A nanobody against a Catenovulum peptidylprolyl isomerase

The starting design is a 123-residue nanobody that sits on its target, a peptidylprolyl isomerase from an unclassified Catenovulum, mainly through CDR3 and CDR2. All structures and outcomes here are model predictions, untested by experiment.

Target: MVLYAGAKKSTKPQYATVQHILSRNPDRIAEAQKQLEKGAKFEMLARKYSNCPSAKKGGDLGEFKRGVMVKPFENAVFNGKIGEIVGPIKTKFGYHLIKINFLR

Starting nanobody: QVQLVESGGGLVQAGGSLRLSCTASGRTSSIDAMAWFRQAPGKERDRVSAIESDDGATWYHDSVKGRFTISRDNAKNTVYLQMNSLKPEDTAVYYCAALRFNRDTMRLEPDYWGQGTQVTVSS

This is the structural model for those sequences.
């Protein structure tokens, strides 16, 4: 058995690109989830249901690196997989559905 | 308004330790997180560590993880950065910042800054 010294450092992602839907009303988030399950486009649901200004961009928050978002949001993004929709995630600002578009 | 007063910087040998303190006063109820940033000469100011006001959740830049520890004492309105195993590349001006969540950008953004304290790590 061969032991490797100096194993490769973690390649965990440091940057993410996401879209999200935010509402303080959990019923609106639940309705958005139902529509996602029926095949509605995330971007359209963000425009319809989200209370964040990003709604007019289909929920796009642009690229961000670790450390700039509140912890529950950041954990959900960086523990998820590209293409995954995660949520509902509770933050002090309401409930989020998050689509993970890119991790690098 | 929020005022931030930092202390604890100085000169230390590589491998040594320093503890930074930052005391907040004023309307501290609006603070969503406290953070430490650092700026080396010729470089941009980088986020080093943060601690959220509500639940104490912490974040560390990968370059300091395992060596630096952020903590708070709510009774004193004070946040600490314990810096161990210091390296010459840790040399910078360290800034305390009070962060506020910006609902328009969904980001924790600096709202108030301390004056900065110099940390110099000699080889």
């Amino acid at each position: 058995m061969v032991l490797y010294a100096g194993a490769k450092k973690s390649t965990k992602p440091q940057y993410a690109t996401v879209q999200h839907i935010l509402s303080r009303n959990p019923d609106r988030i639940a309705e958005a989830q139902k529509q996602l399950e029926k095949g509605a486009k995330f971007e359209m649901l963000a425009r319809k249901y989200s209370n964040c200004p990003s709604a007019k961009k289909g929920g796009d928050l642009g690229e961000f690196k670790r450390g700039v978002m509140v912890k529950p949001f950041e954990n959900a993004v960086f523990n998820g997989k590209i293409g995954e929709i995660v949520g509902p995630i509770k933050t002090k600002f309401g409930y989020h559905l998050i689509k993970i578009n890119f991790l690098r | 308004q929020v005022q931030l007063v930092e202390s604890g910087g100085g000169l230390v040998q590589a491998g040594g330790s320093l503890r930074l303190s930052c005391t907040a006063s004023g309307r501290t109820s609006s603070i969503d997180a406290m953070a430490w940033f650092r700026q080396a000469p010729g470089k941009e100011r980088d986020r080093v560590s943060a601690i959220e006001s509500d639940d104490g959740a912490t974040w560390y830049h990968d370059s300091v993880k395992g060596r630096f520890t952020i903590s708070r004492d709510n009774a004193k309105n004070t946040v600490y950065l314990q810096m161990n195993s210091l390296k010459p590349e840790d040399t910078a001006v360290y800034y305390c910042a009070a962060l506020r969540f910006n609902r328009d950008t969904m980001r924790l953004e600096p709202d108030y800054w301390g004056q900065g304290t110099q940390v110099t790590v000699s080889s």

Numbering runs sequentially along each chain and follows no antibody scheme. In CDR3, M106 lies among target H20, L22, C52 and L61, while R107 and L108 hydrogen-bond to the target's backbone. CDR2 covers target R66, G67 and K71, and binder D32 and D54 form salt bridges with target K92. This design is the initial baseline.

1. R107K replaces the binder arginine that hydrogen-bonds to the backbone of target L61 and E63 and rests on V68 and M69. The predicted affinity trails that of the baseline. The model cannot place this variant reliably, so any explanation is tentative, but lysine's amine may be unable to span the backbone as a guanidinium group does.

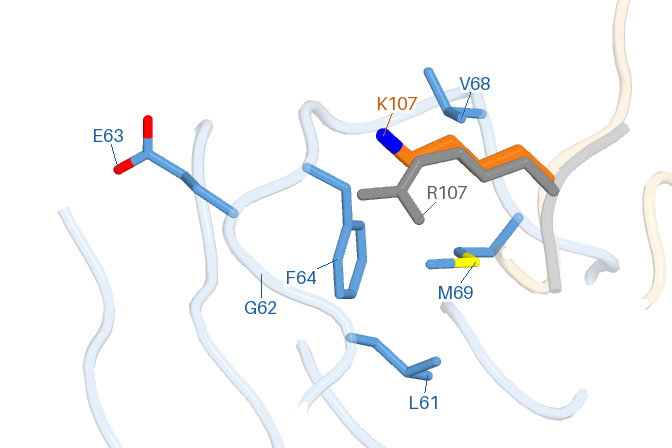
R107K, with the old side chain in gray, the new one in orange, and target residues including L61, E63, V68 and M69 in blue. Throughout, dashed lines are the polar contacts of just the one model drawn; the text goes by what most predictions agree on, which may be fewer bonds.

2. M106S puts serine in place of the methionine nestled against target H20, L22, C52 and L61. The binder is predicted to be far looser than the baseline. No dependable pose emerges, though a small polar side chain would probably leave this largely nonpolar pocket unfilled.

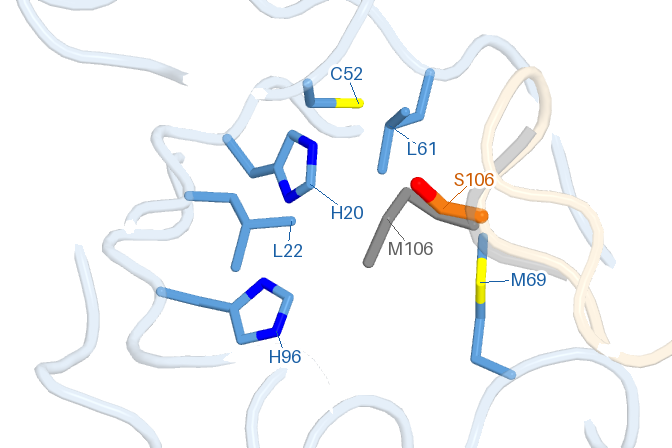
M106S beside target H20, L22, C52 and L61.

3. D54R and A57L change CDR2, where the aspartate pairs with target K92 and the alanine touches target K71. Against the baseline, the variant roughly ties on predicted affinity, and neither substitution is kept. Neither new side chain holds a stable contact, which suggests that the old contacts are dispensable.

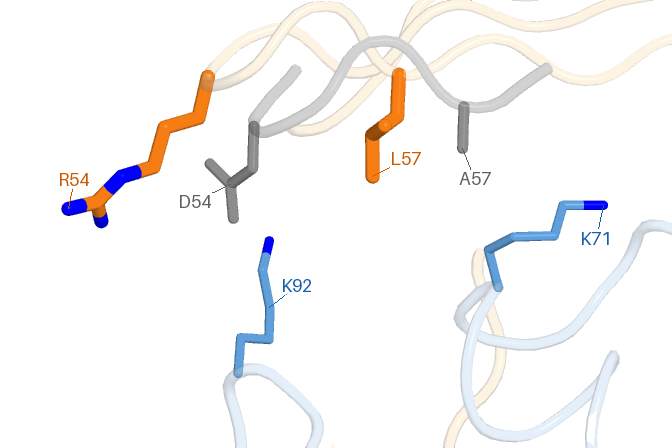
D54R and A57L near target K71 and K92.

4. R107V puts a short, branched side chain where arginine reaches the backbone of target L61 and E63. The model expects binding to fall sharply. The resulting pose is uncertain, but valine has neither the reach nor the side-chain donors for those bonds, a likely cause of the loss.

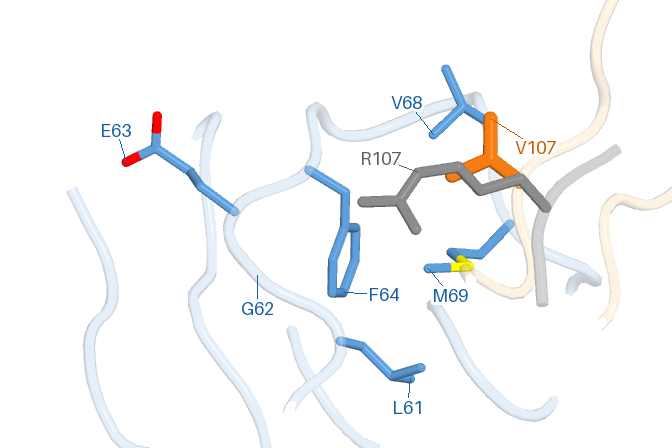
R107V with target L61, E63, V68 and M69.

5. D55S and D104S replace a CDR2 aspartate with no lasting target contact and a CDR3 aspartate that leans on target P53. With these changes the predicted affinity rises, and the pair enters the baseline. S55 remains free and S104 still touches P53, so the contacts do not explain the gain. Shedding unpaired charge may help, but neither substitution can be credited alone.

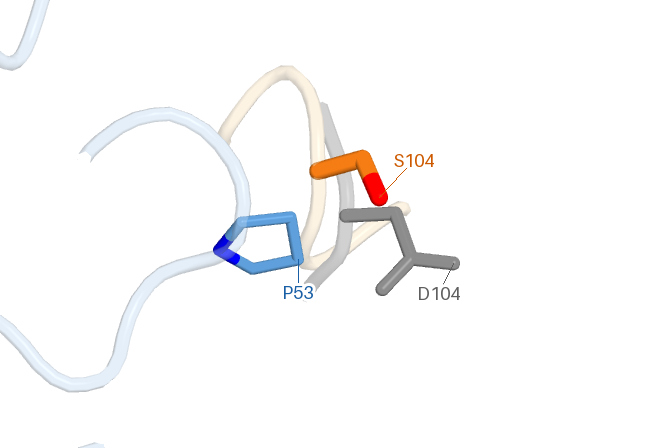
D104S next to target P53.

6. A57S and R107K alter the alanine against target K71 and the arginine bonded to the backbone of target L61 and E63. The computed affinity falls short of the baseline's. S57 still touches K71, while K107 keeps the E63 bond and lies against target F64, V68 and M69. The missing L61 bond is a plausible cause, although this trial cannot separate the substitutions.

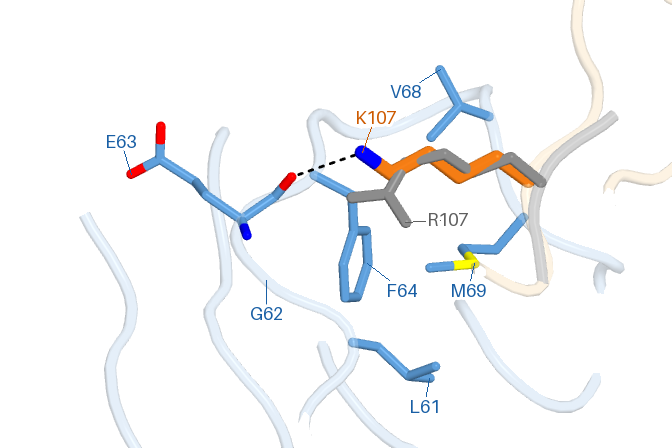
R107K among target L61, E63, F64, V68 and M69.

7. T105M lengthens a CDR3 residue that only grazes target L61 and M69. The predicted result is a looser binder than the baseline. M105 settles onto L61, and gains elsewhere include a hydrogen bond from binder W59 to target E74. However, binder D32, M106 and L108 lose their contacts with target K92, H96 and V70, respectively, so the extra bulk may shift how the nanobody sits.

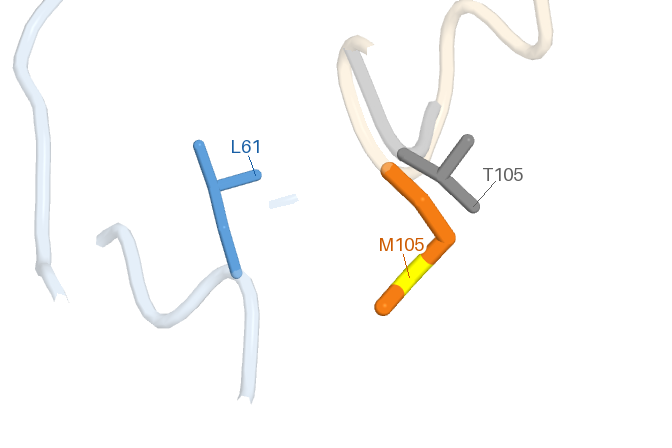
T105M next to target L61.

8. R103K and R107M replace arginines that bond to the target backbone, the former at N51 and the latter at L61 and E63. Against the baseline, this variant loses heavily on predicted affinity. There is no trustworthy pose to inspect. Methionine's lack of side-chain donors would fit the earlier losses at 107, but R103K may contribute.

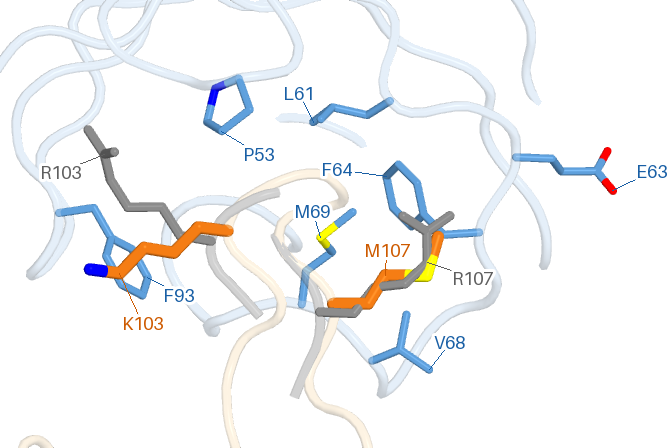
R103K and R107M with target P53, L61, E63 and F93.

9. R107K is now made alone on the baseline carrying S55 and S104, where the arginine bonds to target L61 and E63 and touches M69. The model expects binding to fall. Lysine again contacts target F64, V68 and M69 and bonds to E63 but not L61. It suffices for a loss without A57S, and its added packing apparently cannot replace the missing bond.

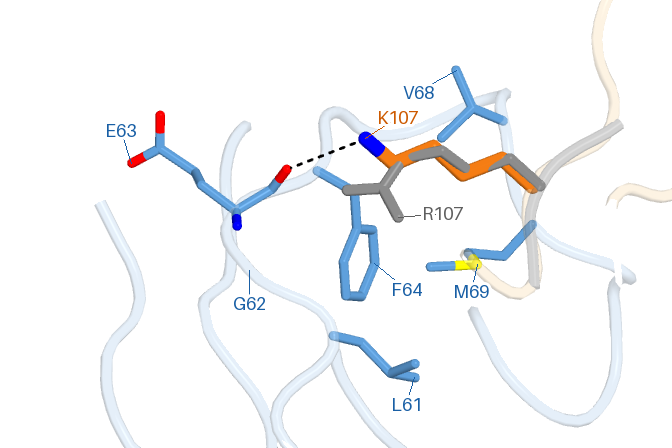
R107K beside target L61, E63, F64, V68 and M69.

10. T58D and R103M change a threonine with a backbone hydrogen bond to target K71 and the arginine bonded to target N51. With these substitutions the predicted affinity holds about steady, and the baseline stays. D58 preserves the backbone bond, while M103 gives up N51 and touches target F93. The N51 bond therefore looks replaceable, unless the substitutions offset each other.

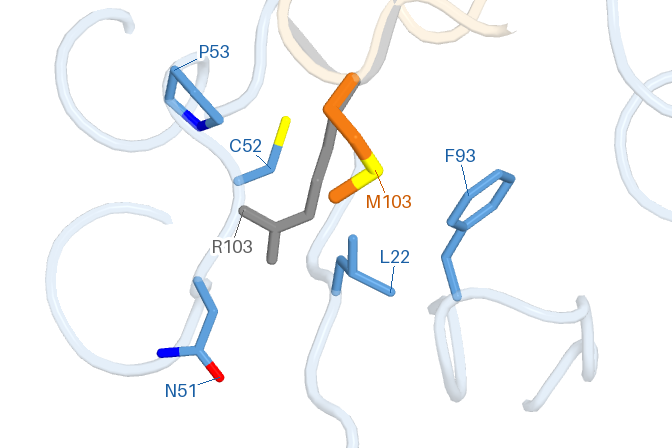
R103M near target N51, P53 and F93.

11. R103F exchanges that same arginine, bonded to the backbone of target N51, for an aromatic residue. The predicted affinity exceeds that of the baseline, and F103 is carried forward. The ring lies against target L22, C52, P53 and F93, although binder M106 loses touch with target H96. A broad, flat side chain probably covers this nonpolar patch better than arginine or methionine does.

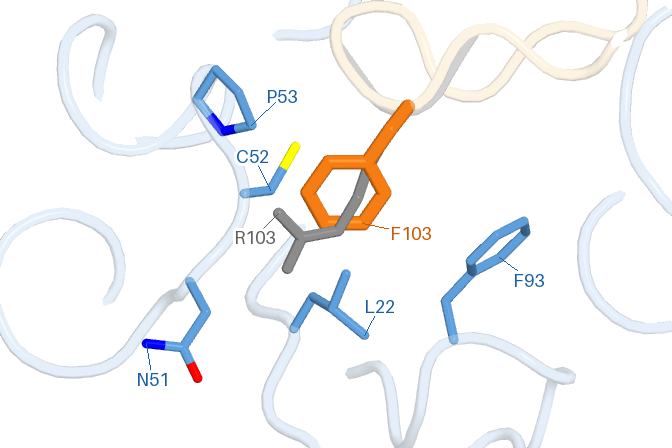
R103F with target L22, N51, C52, P53 and F93.

12. R107E reverses the charge of the residue bonded to the backbone of target L61 and E63. The modelled binder comes out much looser than the baseline. E107 rests on target V68 and M69 without those bonds, and binder W59 and M106 lose target R66 and C52, respectively. A carboxylate cannot donate hydrogen bonds to backbone carbonyls and probably repels them.

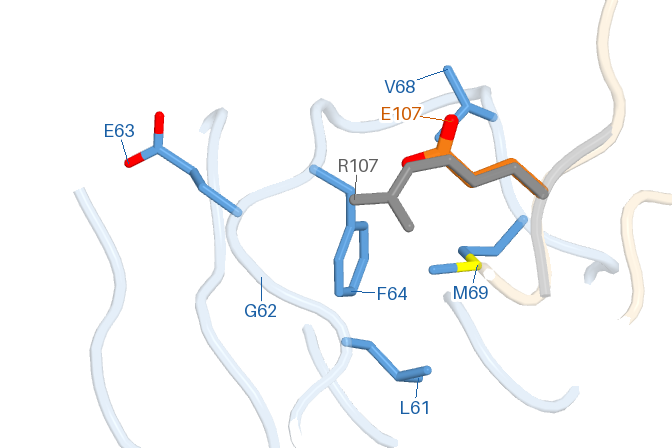
R107E with target L61, E63, V68 and M69.

13. E52A trims the CDR2 glutamate that lies against target V70 and hydrogen-bonds to the backbone of K71. Against the baseline, the variant loses by a wide margin on computed affinity. A52 makes no persistent contact, binder A57 leaves K71, and binder L108 leaves V70. The glutamate thus seems to help seat both CDR2 and CDR3.

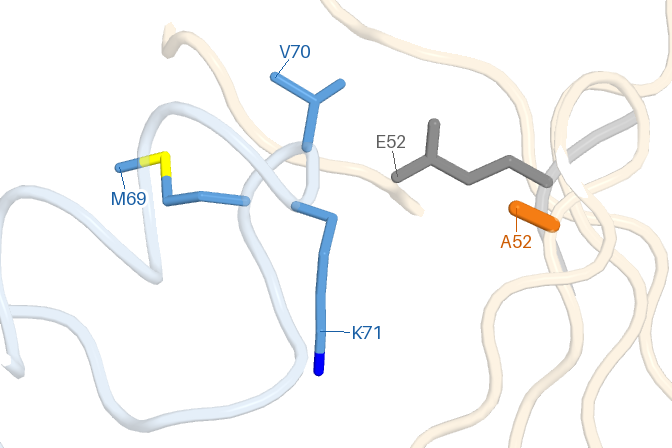
E52A beside target M69, V70 and K71.

14. F101P puts proline where a CDR3 phenylalanine rests on target V70 and F93. The model expects binding to drop steeply. P101 retains only F93. Binder M106 gains contacts with target V70 and F73, but binder E52 slips off V70, T58 loses its bond to target K71, and D62 its salt bridge to target K12. Proline's small size and constrained backbone may reshape the loop.

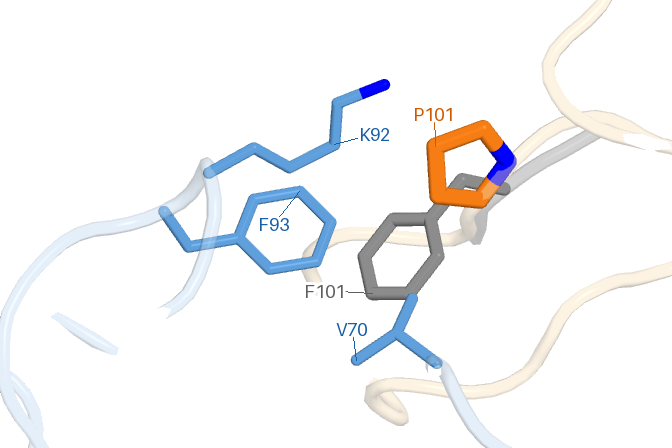
F101P near target V70, K92 and F93.

15. A57M and F101W enlarge the alanine on target K71 and the phenylalanine on target V70 and F93. With this pair the predicted affinity falls a long way. M57 still touches K71 and W101 spreads onto target M69 and K92, yet binder E52 loses its hold on V70 and K71, and binder D54 loses K92. Tryptophan may crowd the interface, though its effect is not isolated.

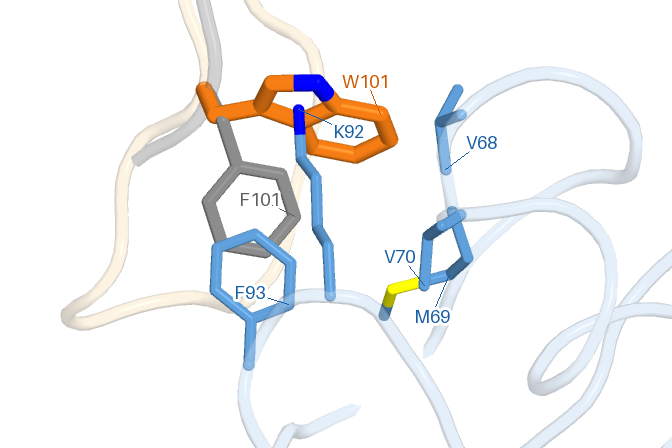
F101W among target M69, V70, K92 and F93.

16. M106L introduces a branched side chain where methionine now contacts target H20, C52, L61 and M69. The predicted affinity trails far behind the baseline's. L106 trades C52 for target F73, and binder E52 and L108 both come off target V70. Hydrophobicity alone seems insufficient, and the pocket probably prefers methionine's slender, flexible chain.

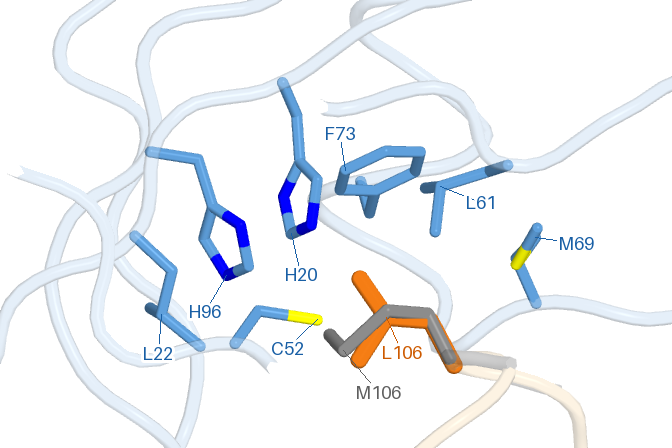
M106L with target H20, C52, L61, M69 and F73.

17. F101I replaces the ring on target V70 and F93 with a smaller aliphatic side chain. The binder is predicted to be tighter than the baseline, and I101 is kept. It retains V70 and F93 and adds target K92. Binder M106 gains target F93 and H96 while losing C52, and binder R107 regains target V68. Isoleucine may let CDR3 settle more snugly, outweighing the lost salt bridges from binder D54 and D62 to target K92 and K12.

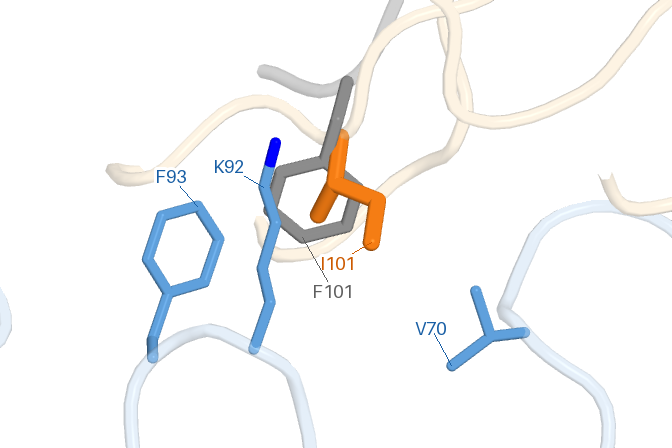
F101I near target V70, K92 and F93.

The best design carries D55S, F101I, R103F and D104S. It is predicted to bind far better than the starting nanobody, and its interface is modelled with confidence.

Final nanobody: QVQLVESGGGLVQAGGSLRLSCTASGRTSSIDAMAWFRQAPGKERDRVSAIESDSGATWYHDSVKGRFTISRDNAKNTVYLQMNSLKPEDTAVYYCAALRINFSTMRLEPDYWGQGTQVTVSS

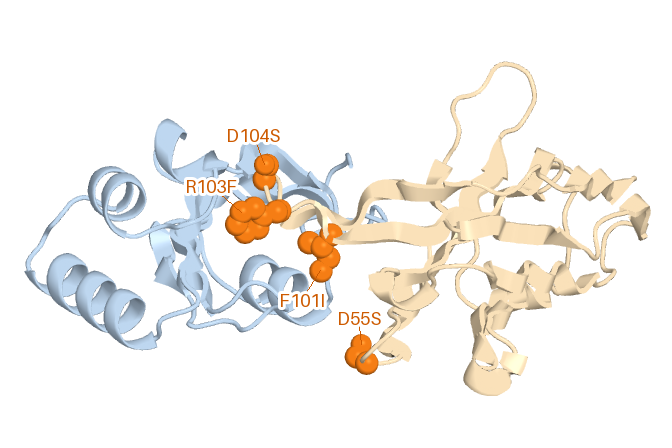
The final complex, with the target in pale blue, the binder in pale orange, and side chains that differ from the start as orange spheres.

Against this target, the predictions favor a binder that combines hydrogen bonds to exposed backbone with closely fitted nonpolar side chains. The polar anchors are arginine at binder position 107, reaching target L61 and E63, and glutamate at 52, holding target V70 and K71. The backbone of binder L108 also pairs with target V68, though that position is never varied. For packing, the model prefers methionine at 106 in the pocket by target H20 and L61, phenylalanine at 103 across target L22, C52, P53 and F93, and a medium-sized hydrophobe, isoleucine, at 101. Serines at 55 and 104 are favored as a pair.

The predictions argue against replacing binder R107 or M106, even conservatively, and against shortening E52 or placing methionine at 105. At 101 they disfavor proline and possibly tryptophan. The salt bridges from binder D54 and D62 appear expendable, whereas every variant that pulls E52 or L108 off target V70 is predicted to bind more weakly, whatever contacts it adds.